Engineer: The target is a GIY-YIG domain-containing protein, or possibly one domain of it: MAAVDEIAKSWNVYVVRCADGSLYTGIATDVGRRLDEHRHSDRGAKYLRGRGPLALVFAGEVSDRSHASRVEHRIKRLSKARKEALLRSPAELRVLMQAW

The starting design is a 90-residue minibinder: SPKMTADDKALMRKYAERIADKLGGEKGKKSAAESYAAIELLTADKIDKPLTLDLSFVLENGKTVDIKFAIKSIEDLFGYFFAVLDALEQ

How does it sit on the target?

Analyst: Its first and third helices lie against the target's mostly helical C-terminal region. From helix 1, D7 and L11 rest on target V95, while L11, K14 and Y15 meet target E92. From helix 3, F78 and F82 cover target L96, and F82 also reaches target L78 and R82. Binder E75 forms a salt bridge with target R74, as binder D86 and E89 do with target R82. All structures and binding outcomes here are computed, and none has been tested experimentally.

Engineer: Each step edits the parent, the best design so far. What does D7H do?

Analyst: The modelled interaction gets weaker, so the parent stays. The aspartate in helix 1 lies against target V95. A bulkier histidine may fit poorly there, but the variant has no reliable pose to confirm that.

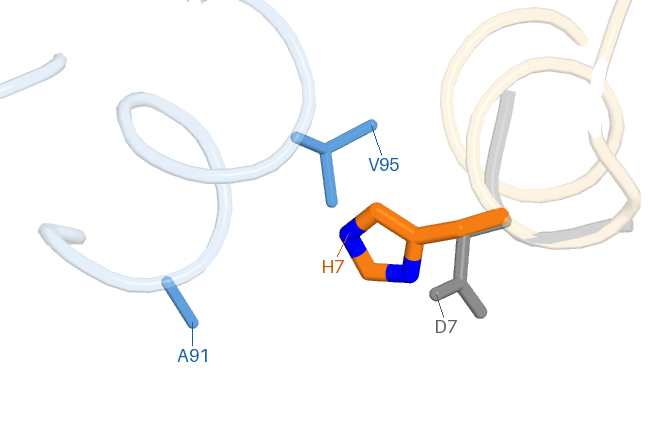
D7H is overlaid on the parent's pose near target A91 and V95, with the old side chain gray, the new one orange and target residues blue. These views use one predicted model apiece and draw its polar contacts as dashes; the text follows the consensus of the predictions, so the two can differ.

Engineer: And G79D, in helix 3?

Analyst: It is predicted to strengthen binding greatly, and is carried forward. Glycine makes no lasting contact, whereas aspartate forms a salt bridge with target R74, which binder E75 gives up. Binder L11 also gains target L96. Position 79 seems well placed to offer that arginine a negative charge.

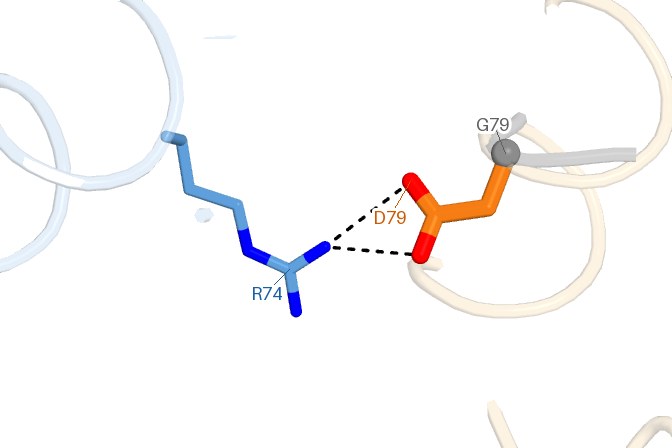
G79D is shown with target R74.

Engineer: What about D8L with D86G?

Analyst: Predicted binding gets much weaker, and both are dropped. Leucine in helix 1 settles onto target V95 and A99, which the aspartate only grazes. Glycine, however, removes a hydrogen bond to target S79 and a salt bridge to target R82, and may loosen helix 3. Those losses probably outweigh the added packing.

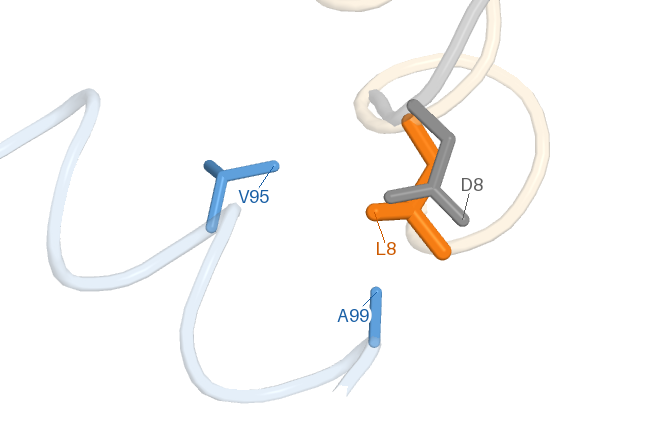
D8L appears beside target V95 and A99.

Engineer: How do F82S and L85Y fare in helix 3?

Analyst: They weaken the modelled interaction sharply, leaving no dependable pose. Serine is small and polar for a site bounded by target L78, R82 and L96. Tyrosine adds bulk where leucine just brushes target R82. Either could contribute.

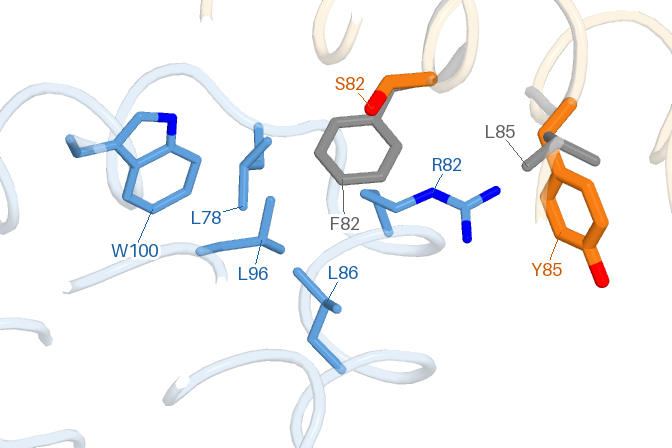
F82S and L85Y are overlaid on the parent's pose near target L78, R82 and L96.

Engineer: And E75N with F82D?

Analyst: This pair is also predicted to weaken binding greatly. The binder cannot be placed reliably. Burying a charge against target L78 and L96 is likely costly, though replacing the glutamate that leans on target R74 may matter too.

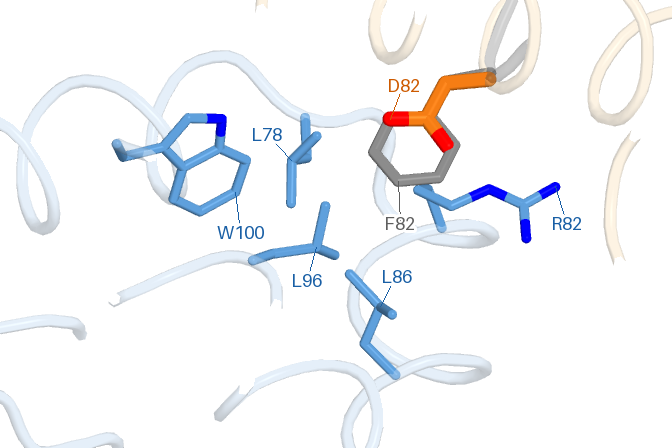
F82D is superimposed on the parent's pose among target L78, L96 and W100.

Engineer: What does K14Y do alone?

Analyst: The computed interaction becomes far weaker, with no trustworthy pose. The lysine in helix 1 pairs with target E92, and neutral tyrosine cannot replace that salt bridge. This suggests the charge pair is an anchor.

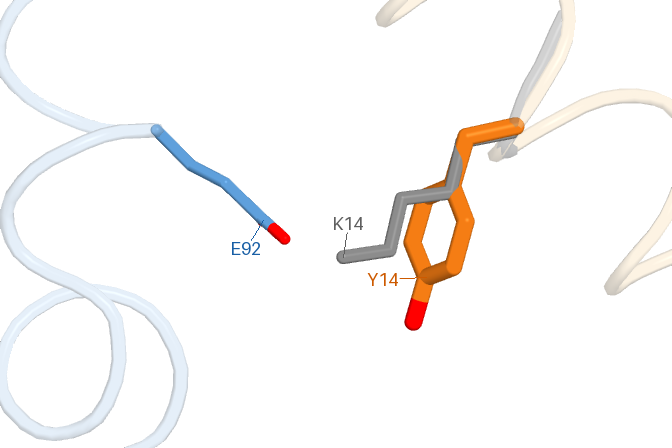
K14Y is overlaid on the parent's pose beside target E92.

Engineer: What about L11V with F78M?

Analyst: Expected binding weakens a great deal. The shorter valine keeps target V95 and L96 but loses target E92. Methionine still meets target L96, while binder F82 no longer does. Both replacements are hydrophobic, so shape and reach appear to matter as well.

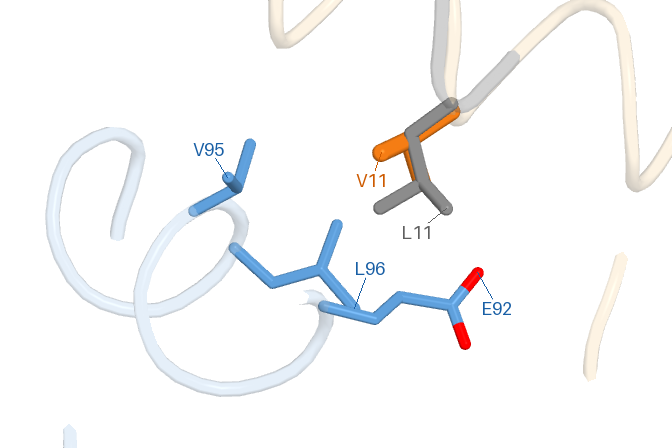
L11V is shown with target E92, V95 and L96.

Engineer: And F78Y with D79T?

Analyst: The modelled interaction is much weaker, and the pose uncertain. Tyrosine brings a hydroxyl to the ring that covers target L96, and threonine removes the charge facing target R74. This step cannot separate the two effects.

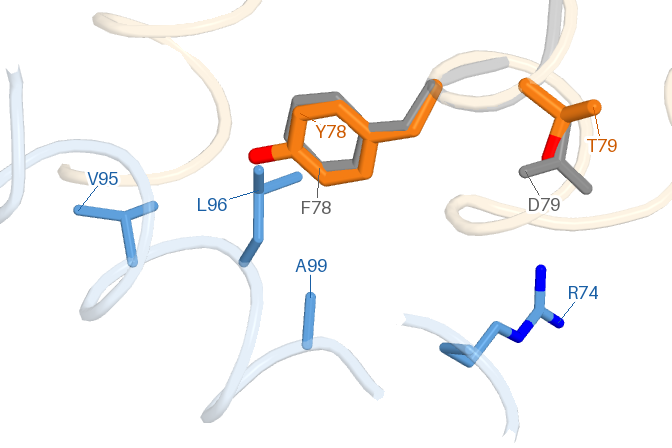
F78Y and D79T are laid onto the parent's pose near target R74 and L96.

Engineer: How about Y15L with E75I?

Analyst: Together they cause a large drop in predicted binding. Leucine cannot make the tyrosine's hydrogen bond to target E92, and isoleucine replaces a glutamate resting on target R74. Without a credible pose, the cause remains open.

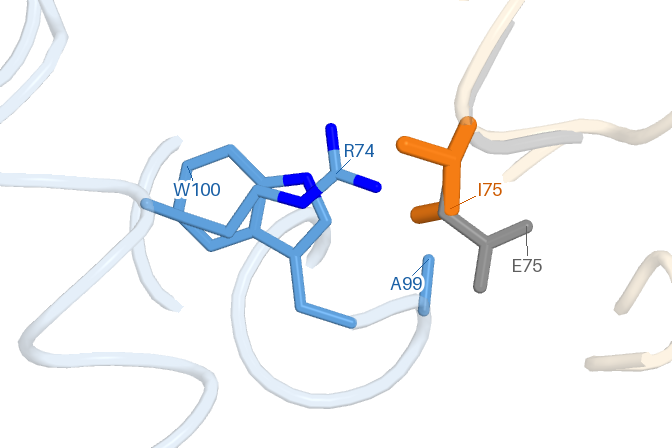
E75I is overlaid on the parent's pose near target R74, A99 and W100.

Engineer: What happens when K14Y comes with F82M?

Analyst: Binding is again predicted to be far weaker, with no settled pose. K14Y, which removes the bridge to target E92, does that by itself, so we learn little about methionine against target L78 and L96.

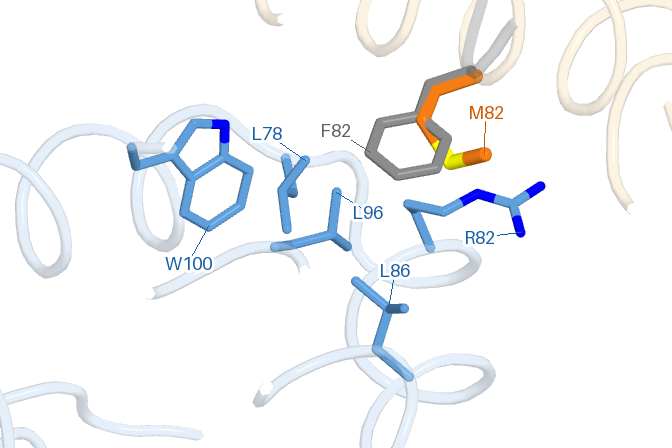
F82M is superimposed on the parent's pose among target L78, R82 and L96.

Engineer: And D8M with F82L?

Analyst: The modelled interaction gets stronger, and this becomes the parent. Methionine lies along target V95, Q98 and A99, a largely nonpolar stretch that should suit it better than aspartate. Leucine keeps target L78 and L96 and trades target R82 for W100. Binder D79 gains a hydrogen bond to that tryptophan, and binder F78 reaches target A99. Neither edit can be credited alone.

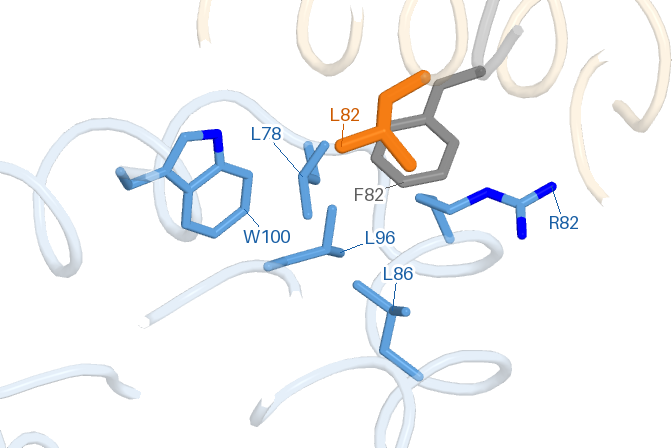
F82L appears with target L78, R82, L96 and W100.

Engineer: What do L11V and E89I do?

Analyst: They weaken predicted binding. Valine retains only target V95, losing E92 and L96. Isoleucine, at the end of helix 3, gives up the salt bridge to target R82 and scarcely reaches it. Both losses plausibly count.

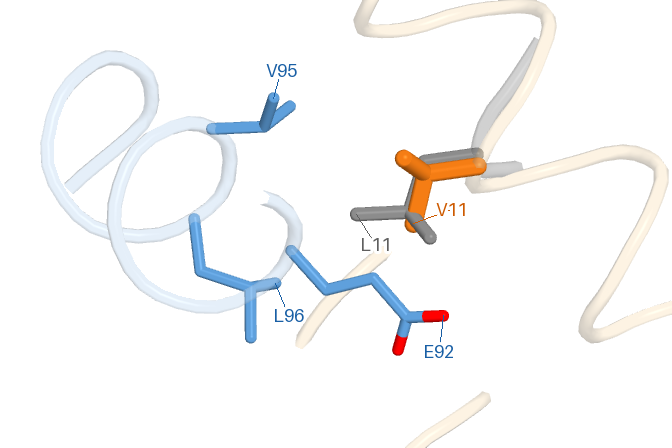
L11V is drawn beside target E92, V95 and L96.

Engineer: And F78L with D79W?

Analyst: The computed interaction is about unchanged, so the parent stays. Tryptophan forfeits the salt bridge and hydrogen bond but spreads over target R74, R77, L78 and W100. The new leucine meets target L96 and W100, both of which binder L82 loses. Broader packing may roughly offset the losses.

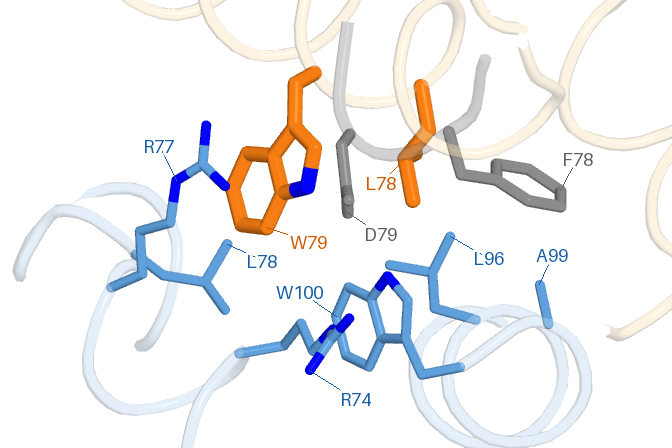
D79W and F78L are shown with target R74, R77, L96 and W100.

Engineer: How do P2L and E75P fare?

Analyst: They are predicted to strengthen binding, and both are kept. Leucine, in the binder's opening loop, touches target A99 just as proline does. In the parent, E75 is again bridging target R74 and lies against W100, while proline only skims them. The contacts do not explain the gain.

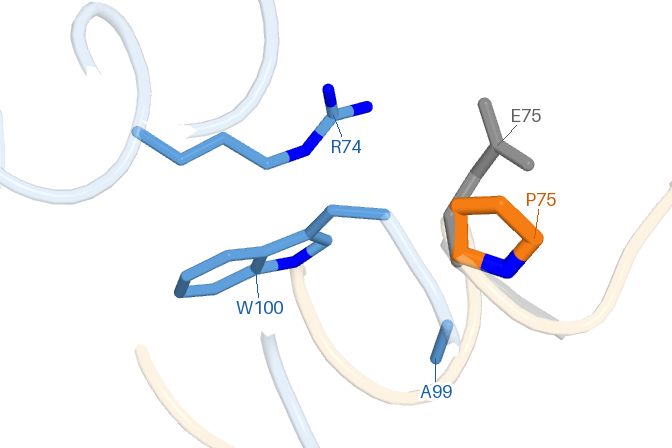
E75P appears near target R74, A99 and W100.

Engineer: What about D66N?

Analyst: Predicted binding holds about level, and the edit is not kept. Neither side chain at this position in strand 2 has a persistent contact with the target.

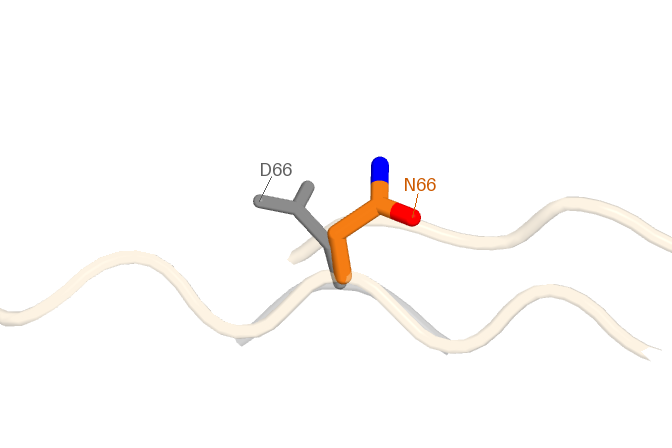
D66N is shown with no target residue close enough to draw.

Engineer: And K14I with P75N?

Analyst: The modelled interaction gets far weaker. Isoleucine loses the bridge to target E92, although binder R18 forms one instead, and asparagine rests on target A99 and W100. Given K14Y, losing the lysine is the likelier cause.

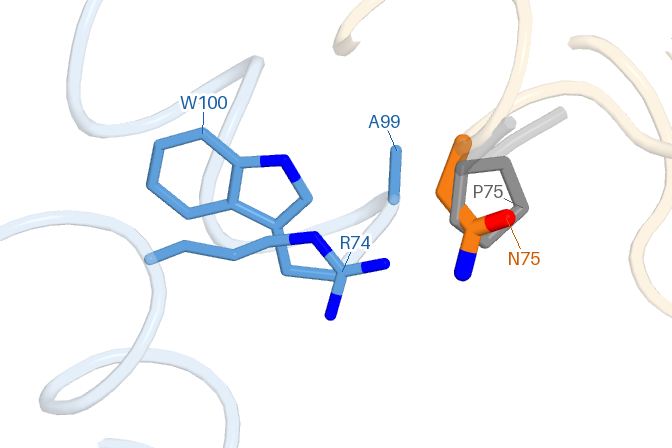
P75N is drawn with target R74, A99 and W100.

Engineer: What does A10L do?

Analyst: It leaves expected binding much the same, so the parent is retained. Although this position is in helix 1, neither alanine nor leucine steadily engages the target.

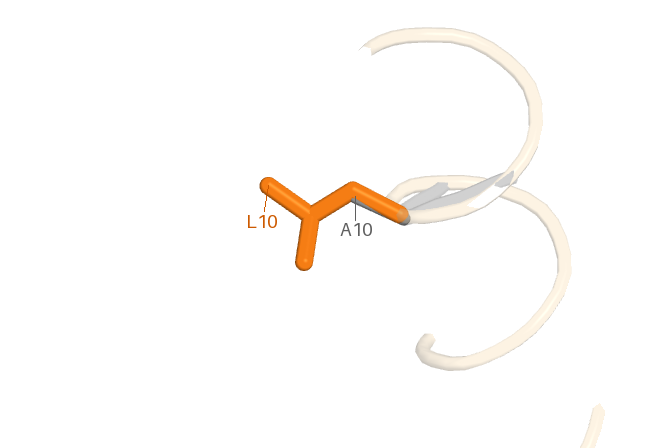
A10L appears with no target residue near enough to draw.

Engineer: And D79E with L82N?

Analyst: These weaken the computed interaction. Glutamate bridges target R74 and R77 but lacks the hydrogen bond to W100. Polar asparagine keeps target L78 and R82 while losing L96 and W100, and binder L2 and M8 slip off target A99. The extra charge pairing apparently fails to repay the lost packing.

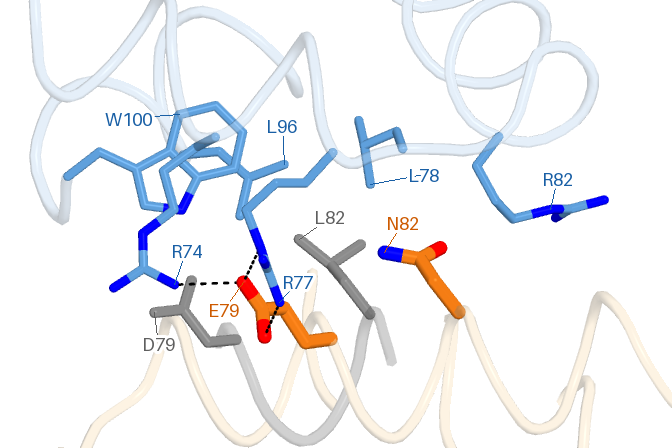
L82N and D79E are shown with target R74, R77, L96 and W100.

Engineer: Which design ranks highest overall?

Analyst: The one carrying P2L, D8M, E75P, G79D and F82L. It has a confidently modelled interface and is predicted to bind far more strongly than the start: SLKMTADMKALMRKYAERIADKLGGEKGKKSAAESYAAIELLTADKIDKPLTLDLSFVLENGKTVDIKFAIKSIPDLFDYFLAVLDALEQ

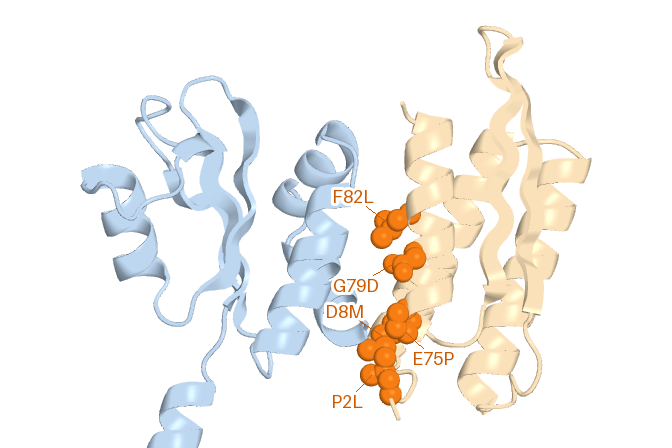
The final complex shows the target in pale blue and the binder in pale orange, with side chains that differ from the start as orange spheres.

Engineer: So what does this target want from a binder?

Analyst: The predictions favor a hydrophobic center bordered by complementary charges. Binder M8, L11, F78 and L82 cover the surface formed by target L78, V95, L96, A99 and W100. Around them, binder K14 pairs with target E92, binder D79 with target R74, and binder D86 and E89 with target R82. Single edits support lysine at 14, aspartate over glycine at 79, and aspartate over histidine at 7. The other preferences rest on paired edits, and tryptophan at 79 is tolerated alongside F78L.

On the binder, the predictions argue against small polar or charged residues at 82, shortening L11, and removing the charges at 14, 86 or 89. The edits tried off the interface, at 10 and 66, make little difference.